# Antibody Fv Variants Against an AraC-Family Regulator

The target is an AraC-family transcriptional regulator from Pseudomonadota, or possibly one domain of it.

Target sequence: MLRVARALIDDPADARAIDAWAALACVSERTLSRRFVEETGFSFRVWRQRAKLMRALEMLAEGQAVTTIALDLGYATASGFIALFRRTFGEPPAAYRADVIDAGRVDP

Starting Fv, with the heavy chain (HC) and light chain (LC) each numbered sequentially: VH: QVQLQQSGPRLVRPSQTLSLTCAISGDSVSNSGALWSWIRQSPSRGLEWLGRTLAKSRYGNKYAVSVESRITVNPDTSRNQFTLQLNSVTPEDTALYYCARLRETDYSIIGFDYWGQGTLVTVSS VL: QSALTQPASVSGSPGQSITISCTGTSSDVGRLRYIHWYQQHPDKAPKVLLYEASKRASGVSSRFSGSKSGNTASLTISGLQAEDQADYHCQSYRSGGRGVFGGGTKLTVL

Backbone model:
Amino acid sequence: MLRVARALIDDPADARAIDAWAALACVSERTLSRRFVEETGFSFRVWRQRAKLMRALEMLAEGQAVTTIALDLGYATASGFIALFRRTFGEPPAAYRADVIDAGRVDP
Amino acid sequence: QVQLQQSGPRLVRPSQTLSLTCAISGDSVSNSGALWSWIRQSPSRGLEWLGRTLAKSRYGNKYAVSVESRITVNPDTSRNQFTLQLNSVTPEDTALYYCARLRETDYSIIGFDYWGQGTLVTVSS
Amino acid sequence: QSALTQPASVSGSPGQSITISCTGTSSDVGRLRYIHWYQQHPDKAPKVLLYEASKRASGVSSRFSGSKSGNTASLTISGLQAEDQADYHCQSYRSGGRGVFGGGTKLTVL
């Protein structure tokens, strides 16, 4: 797996553009882009978006506020994050959080 | 009424660890709508956000890049408090240290609505 | 250099209106989507005045108002009073949710 793909999973809020990552990896941007698709099956842009949304699911399961999640993951607005999340997962983040907390809870 | 009560040393020697405690009353350190934060103030740098914690969250801690190699903020749910540890201090860490609550909802980021009264920490031989 | 720039000082006479600016100086601070204002009297902790550019915190006088245009936010104090003499700080977020404060502005009431 590319170090870049793993770094984005570990820190999805990293805002560096693909050219900065290519420089860090000592390859051209074109080479990084091609290798990224070959090795991950996704473009750099789609991989970053997926990394953010997978982290958002974990943060919601921990009970974090939607505004905090949007801010921490580098979304410009909470409404932009909510729209993308709903489009991707079929429900708003707050509803997902409620469903996961209810489904996973074993109250004493 | 939320109150934040600070405690800790006023004098720390260079290379040692600065440890401060913020005790919370009127709220819980485990409140998921609150980010428990440390902020310091000096004449040369003004107010400086250092970091925050969200209790019981794997991803709830964030630190300023300038100190992230030296700082830890820990919640303590049993005592309803949170702590700052800043390792390897230098005279540049001399400042008035505040704890504060950042209040958030699903709809708004309200800001730092409750502050401790501050602890002036001097780092000197 | 702070990522949020404020004037070092401003002054005004009682009854006047004054404005304090806060300008984002890097792309990391973005467009100041979550910009807050704090008032700090001598020897006291800061107190939140405005959150999200223009919303007043509980108990804050309507003499305090805020606006934002592009990468600049403004705090306006109308009907200036002696007790308004204080330091004023703007605050926003870097990418990744890390907080950042402006350098602060000392307001002197003449």

Every structure and every statement about binding here comes from computation rather than experiment.

## The edge of CDR-H1

The first mutant, HC G33S, alters a glycine that has no stable contact with the target. The change is expected to leave affinity about the same. The serine makes no lasting contact either, and a new main-chain hydrogen bond between LC G97 and target L71 brings no evident benefit. The starting Fv remains the template, the design on which the next mutant is built.

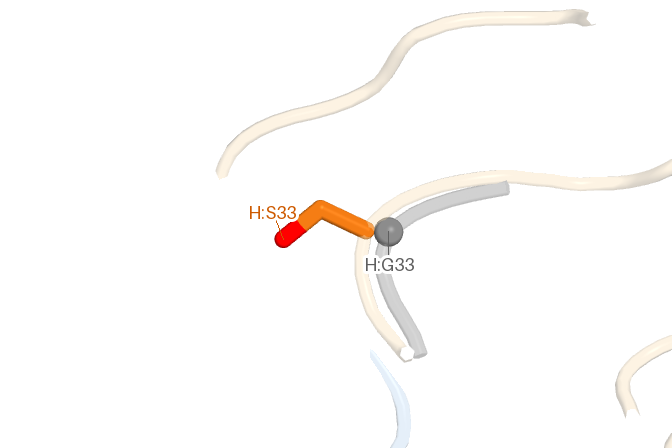
HC G33S, with the old side chain in gray and the new one in orange; target residues, blue in the close-ups, are too distant to appear here. Here and below, any dashes link polar atoms that lie close in one sampled model; the description keeps to bonds found in a majority of the models.

## The light chain around target L71

LC Y34F removes the hydroxyl from a CDR-L1 tyrosine that rests against target L71. This change is expected to enhance affinity, and the mutant becomes the template. The phenylalanine keeps the L71 contact, while HC L35 settles against target T68 and HC E104 loses its packing there. A plausible reason for the gain is that a plain ring suits the leucine surface without bringing along a polar group that needs water or a partner.

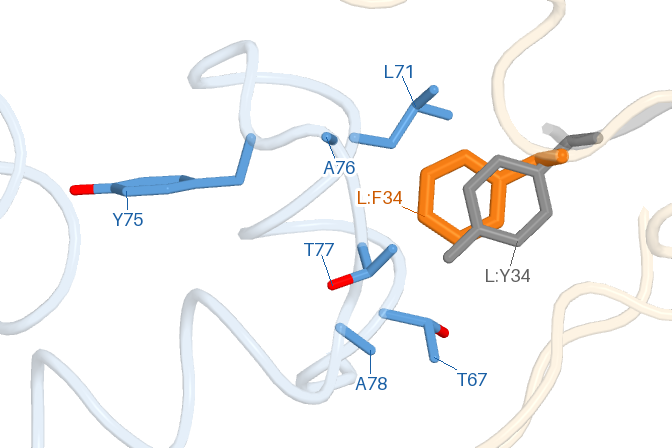
LC Y34F beside target T67, L71 and Y75 through A78.

Target L71 also touches LC Y93 in CDR-L3, and LC Y93L exchanges that tyrosine for leucine. The mutant is expected to reduce affinity sharply and is set aside. No reliable bound arrangement emerges, so the leucine's contacts are unknown. Hydrophobic character alone appears insufficient at this position.

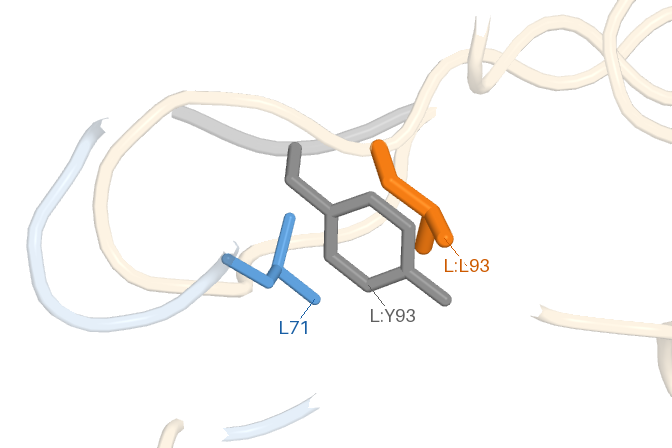
LC Y93L shown with target L71.

LC F34V puts a short, branched side chain in place of the ring lying against target L71. Valine is expected to reduce affinity, so the template keeps phenylalanine. The new residue has no steady hold on the target, probably because it cannot reach as far. HC E104 regains its packing with target T68 and LC R33 hydrogen-bonds to the backbone of target G74, but these additions evidently do not compensate.

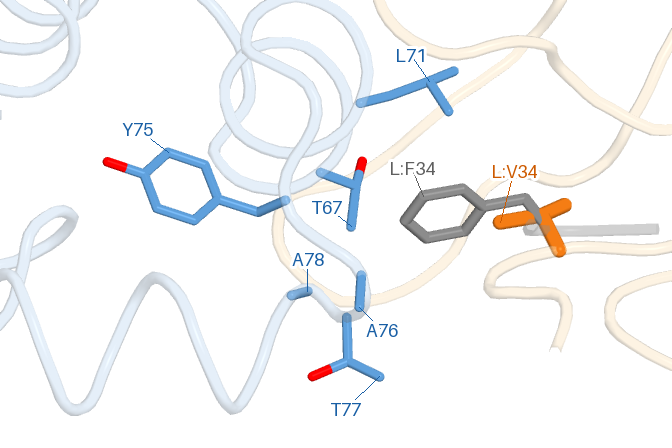
LC F34V with target T67, L71 and the Y75 to A78 segment.

In CDR-L3, LC S95T adds a methyl group to a serine that only grazes target A13. Predicted affinity is essentially unchanged, and serine stays. The threonine leans on target A15, which suggests that a little extra packing in this area counts for little.

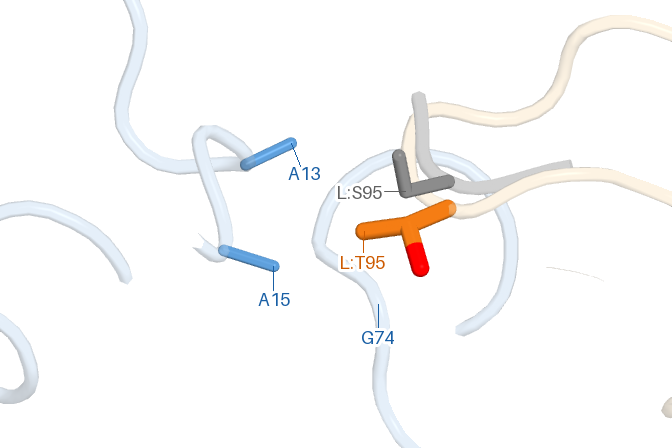
LC S95T near target A13, A15 and G74.

LC Y93I replaces the tyrosine adjoining target L71 with isoleucine. This change is expected to reduce affinity greatly and is not kept. The complex cannot be modelled with confidence. Because isoleucine and leucine branch differently yet fare alike, the likelier problem is the loss of tyrosine's size and shape.

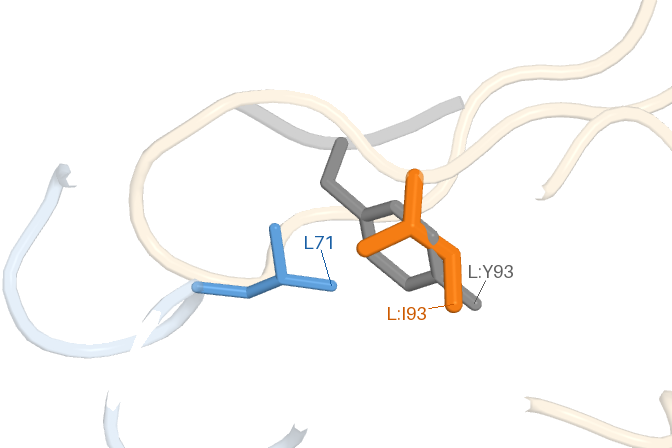
LC Y93I next to target L71.

With LC F34L, the phenylalanine touching target L71 gives way to an aliphatic residue longer than valine. The mutant is expected to reduce affinity, leaving the template as it is. Its binding geometry is too uncertain to assign contacts. Taken with the valine result, it suggests that this site prefers a broad, flat ring.

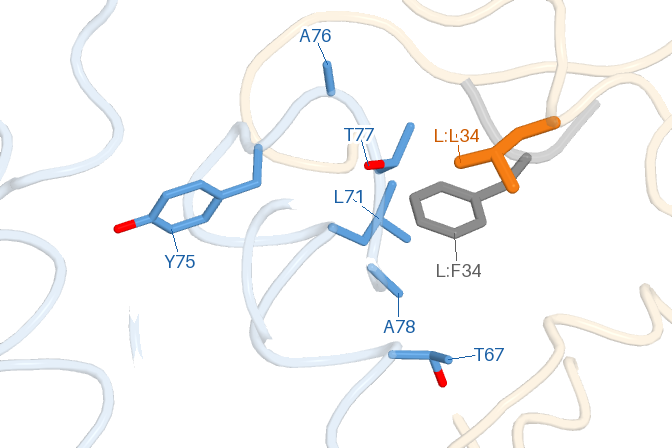
LC F34L alongside target T67, L71 and Y75 through A78.

## CDR-H2 near target E62

HC K56R swaps one positive side chain for another where the lysine just brushes target E62. No appreciable shift in affinity is expected, and lysine is retained. The arginine finds no consistent partner, so the form of the charged group probably matters little.

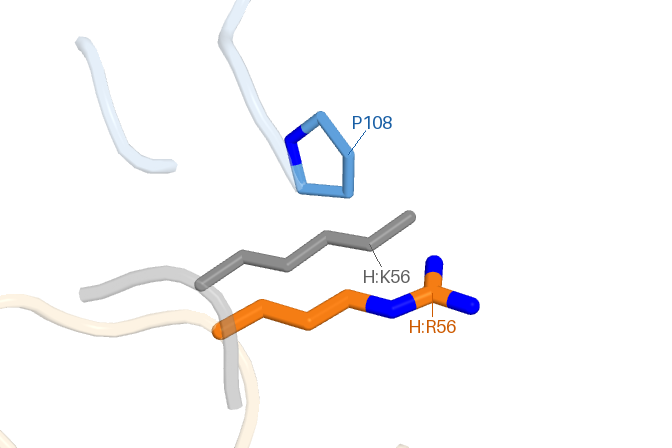
HC K56R shown with target P108.

## Where both chains meet target L71

LC Y93A trims the tyrosine that contacts target L71 down to a methyl group. Alanine is expected to reduce affinity severely, and tyrosine stays in the template. Again there is no trustworthy model of the complex. The leucine, isoleucine and alanine results together point to a need for the aromatic side chain, although they do not separate the role of the ring from that of its hydroxyl.

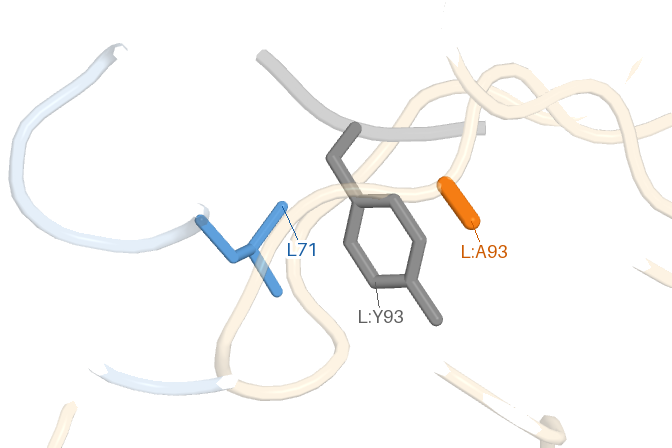
LC Y93A, superimposed on the template's pose, with target L71.

In CDR-H3, HC I109L moves the branch point of a side chain that lies against target T67 and L71. The change is expected to enhance affinity and is carried forward. The leucine keeps only the L71 contact, but the light chain engages more closely. LC R33 hydrogen-bonds to the backbone of target G74 and meets target Y75, while LC F34 forms a main-chain hydrogen bond with target A76. The benefit may therefore be indirect, with leucine's shape letting CDR-L1 sit more snugly on this target loop.

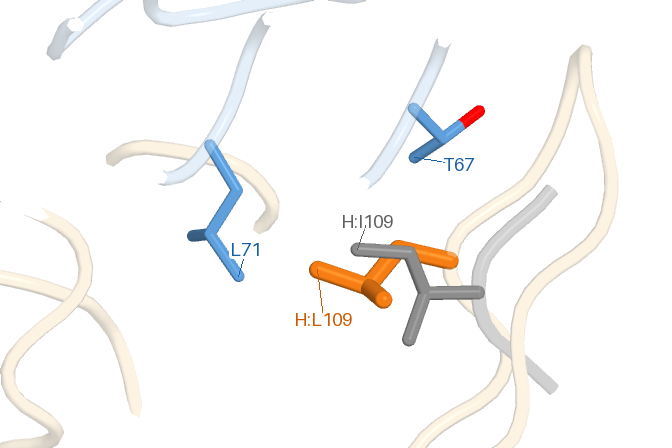
HC I109L beside target T67 and L71.

LC F34Y restores the hydroxyl to a residue that now touches target A70, L71, A76 and T77 and shares a backbone hydrogen bond with A76. In this setting, tyrosine is expected to reduce affinity by a wide margin, and it is not adopted. It retains only the L71 contact. HC L35 parts from target T68, HC L109 parts from target L71, and LC R33 loses its bond to target G74. The closer fit seems to leave no room for the hydroxyl, illustrating how the cost of a residue can depend on its neighbors.

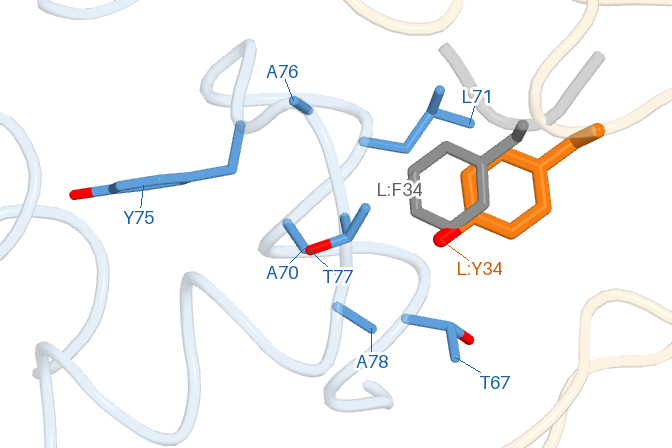
LC F34Y among target T67, A70, L71 and Y75 through A78.

## Contacts at target T68 and the G74 loop

HC E104N replaces a CDR-H3 glutamate that touches target A65 and hydrogen-bonds to target T68. Asparagine is expected to enhance affinity, making this mutant the template. It gives up the A65 contact but preserves the T68 bond. New backbone hydrogen bonds join HC T105 to target T67 and HC K56 to target Q64. The shorter, neutral amide may let the loops approach more closely, and it avoids a negative charge near a surface that already carries target E62 and D72.

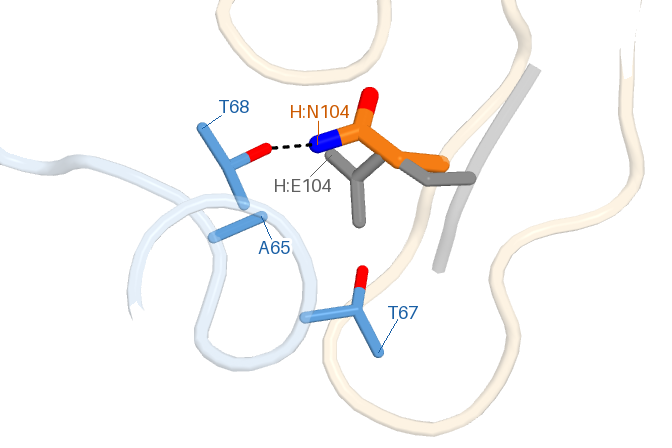
HC E104N with target A65, T67 and T68.

LC R33L places leucine where arginine runs along target G74, Y75 and A76 and hydrogen-bonds to the G74 backbone. The mutant is expected to reduce affinity, so arginine remains. Leucine reaches only A76, LC F34 loses both its packing and its bond with that residue, and HC K56 loses its bond to target Q64. Arginine's length and hydrogen-bonding tip probably help hold CDR-L1 in place.

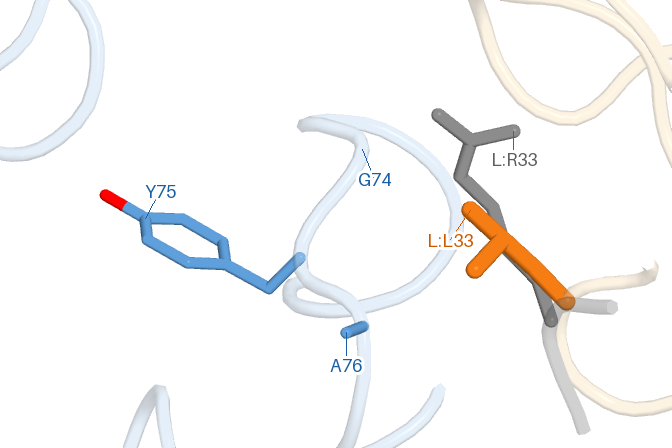
LC R33L beside target G74, Y75 and A76.

HC L35Q introduces a polar amide in CDR-H1, where leucine sits against target T68. Affinity is expected to stay roughly level, and the template is unchanged. The glutamine only skims target T68 and L71. HC L54 shifts from target Q64 to T68, HC K62 meets target D72, and HC N104 gains a hydrogen bond to target T67. Meanwhile, the backbone bonds that arrived with HC E104N disappear, so gains and losses may simply cancel.

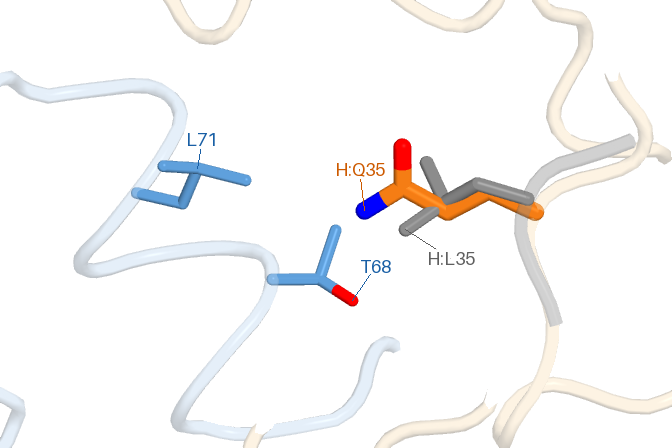
HC L35Q near target T68 and L71.

## The interface as a whole

The best design of the series is LC Y34F + HC I109L + HC E104N, which is expected to enhance affinity greatly over the starting Fv.

Final sequence: VH: QVQLQQSGPRLVRPSQTLSLTCAISGDSVSNSGALWSWIRQSPSRGLEWLGRTLAKSRYGNKYAVSVESRITVNPDTSRNQFTLQLNSVTPEDTALYYCARLRNTDYSLIGFDYWGQGTLVTVSS VL: QSALTQPASVSGSPGQSITISCTGTSSDVGRLRFIHWYQQHPDKAPKVLLYEASKRASGVSSRFSGSKSGNTASLTISGLQAEDQADYHCQSYRSGGRGVFGGGTKLTVL

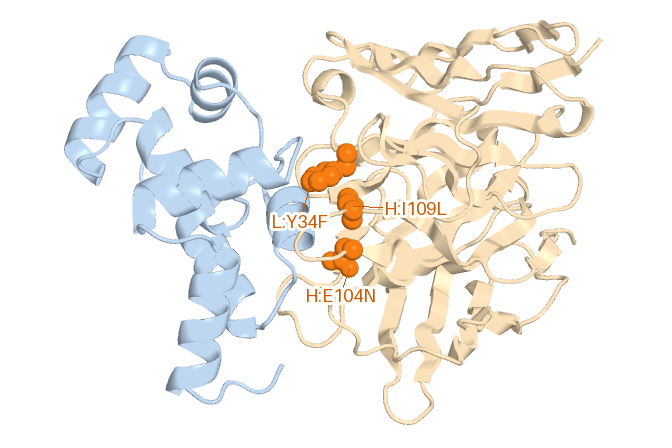
The final complex, with the target in pale blue, the Fv in pale orange, and the side chains of LC Y34F + HC I109L + HC E104N as orange spheres.

The predictions favor a binder that surrounds target L71 with well-fitted hydrophobic side chains: phenylalanine at LC 34, tyrosine at LC 93 and leucine at HC 109. Beside this cluster, they favor arginine at LC 33 to engage the target's G74 loop and a short, neutral amide at HC 104 to bond with target T68.

The modelled interface also includes salt bridges from HC R52 to target D72, HC R58 to target E58 and HC D106 to target R97, with HC Y59 lying against target R55 and E58. No mutant tests these binder residues, so their importance is inferred from the structure alone.

The changes tried at HC 33, HC 35, HC 56 and LC 95 make little predicted difference. What the predictions disfavor is a smaller aliphatic residue at LC 34 or LC 93, a hydroxyl on the LC 34 ring, and leucine in place of the long, polar arginine at LC 33.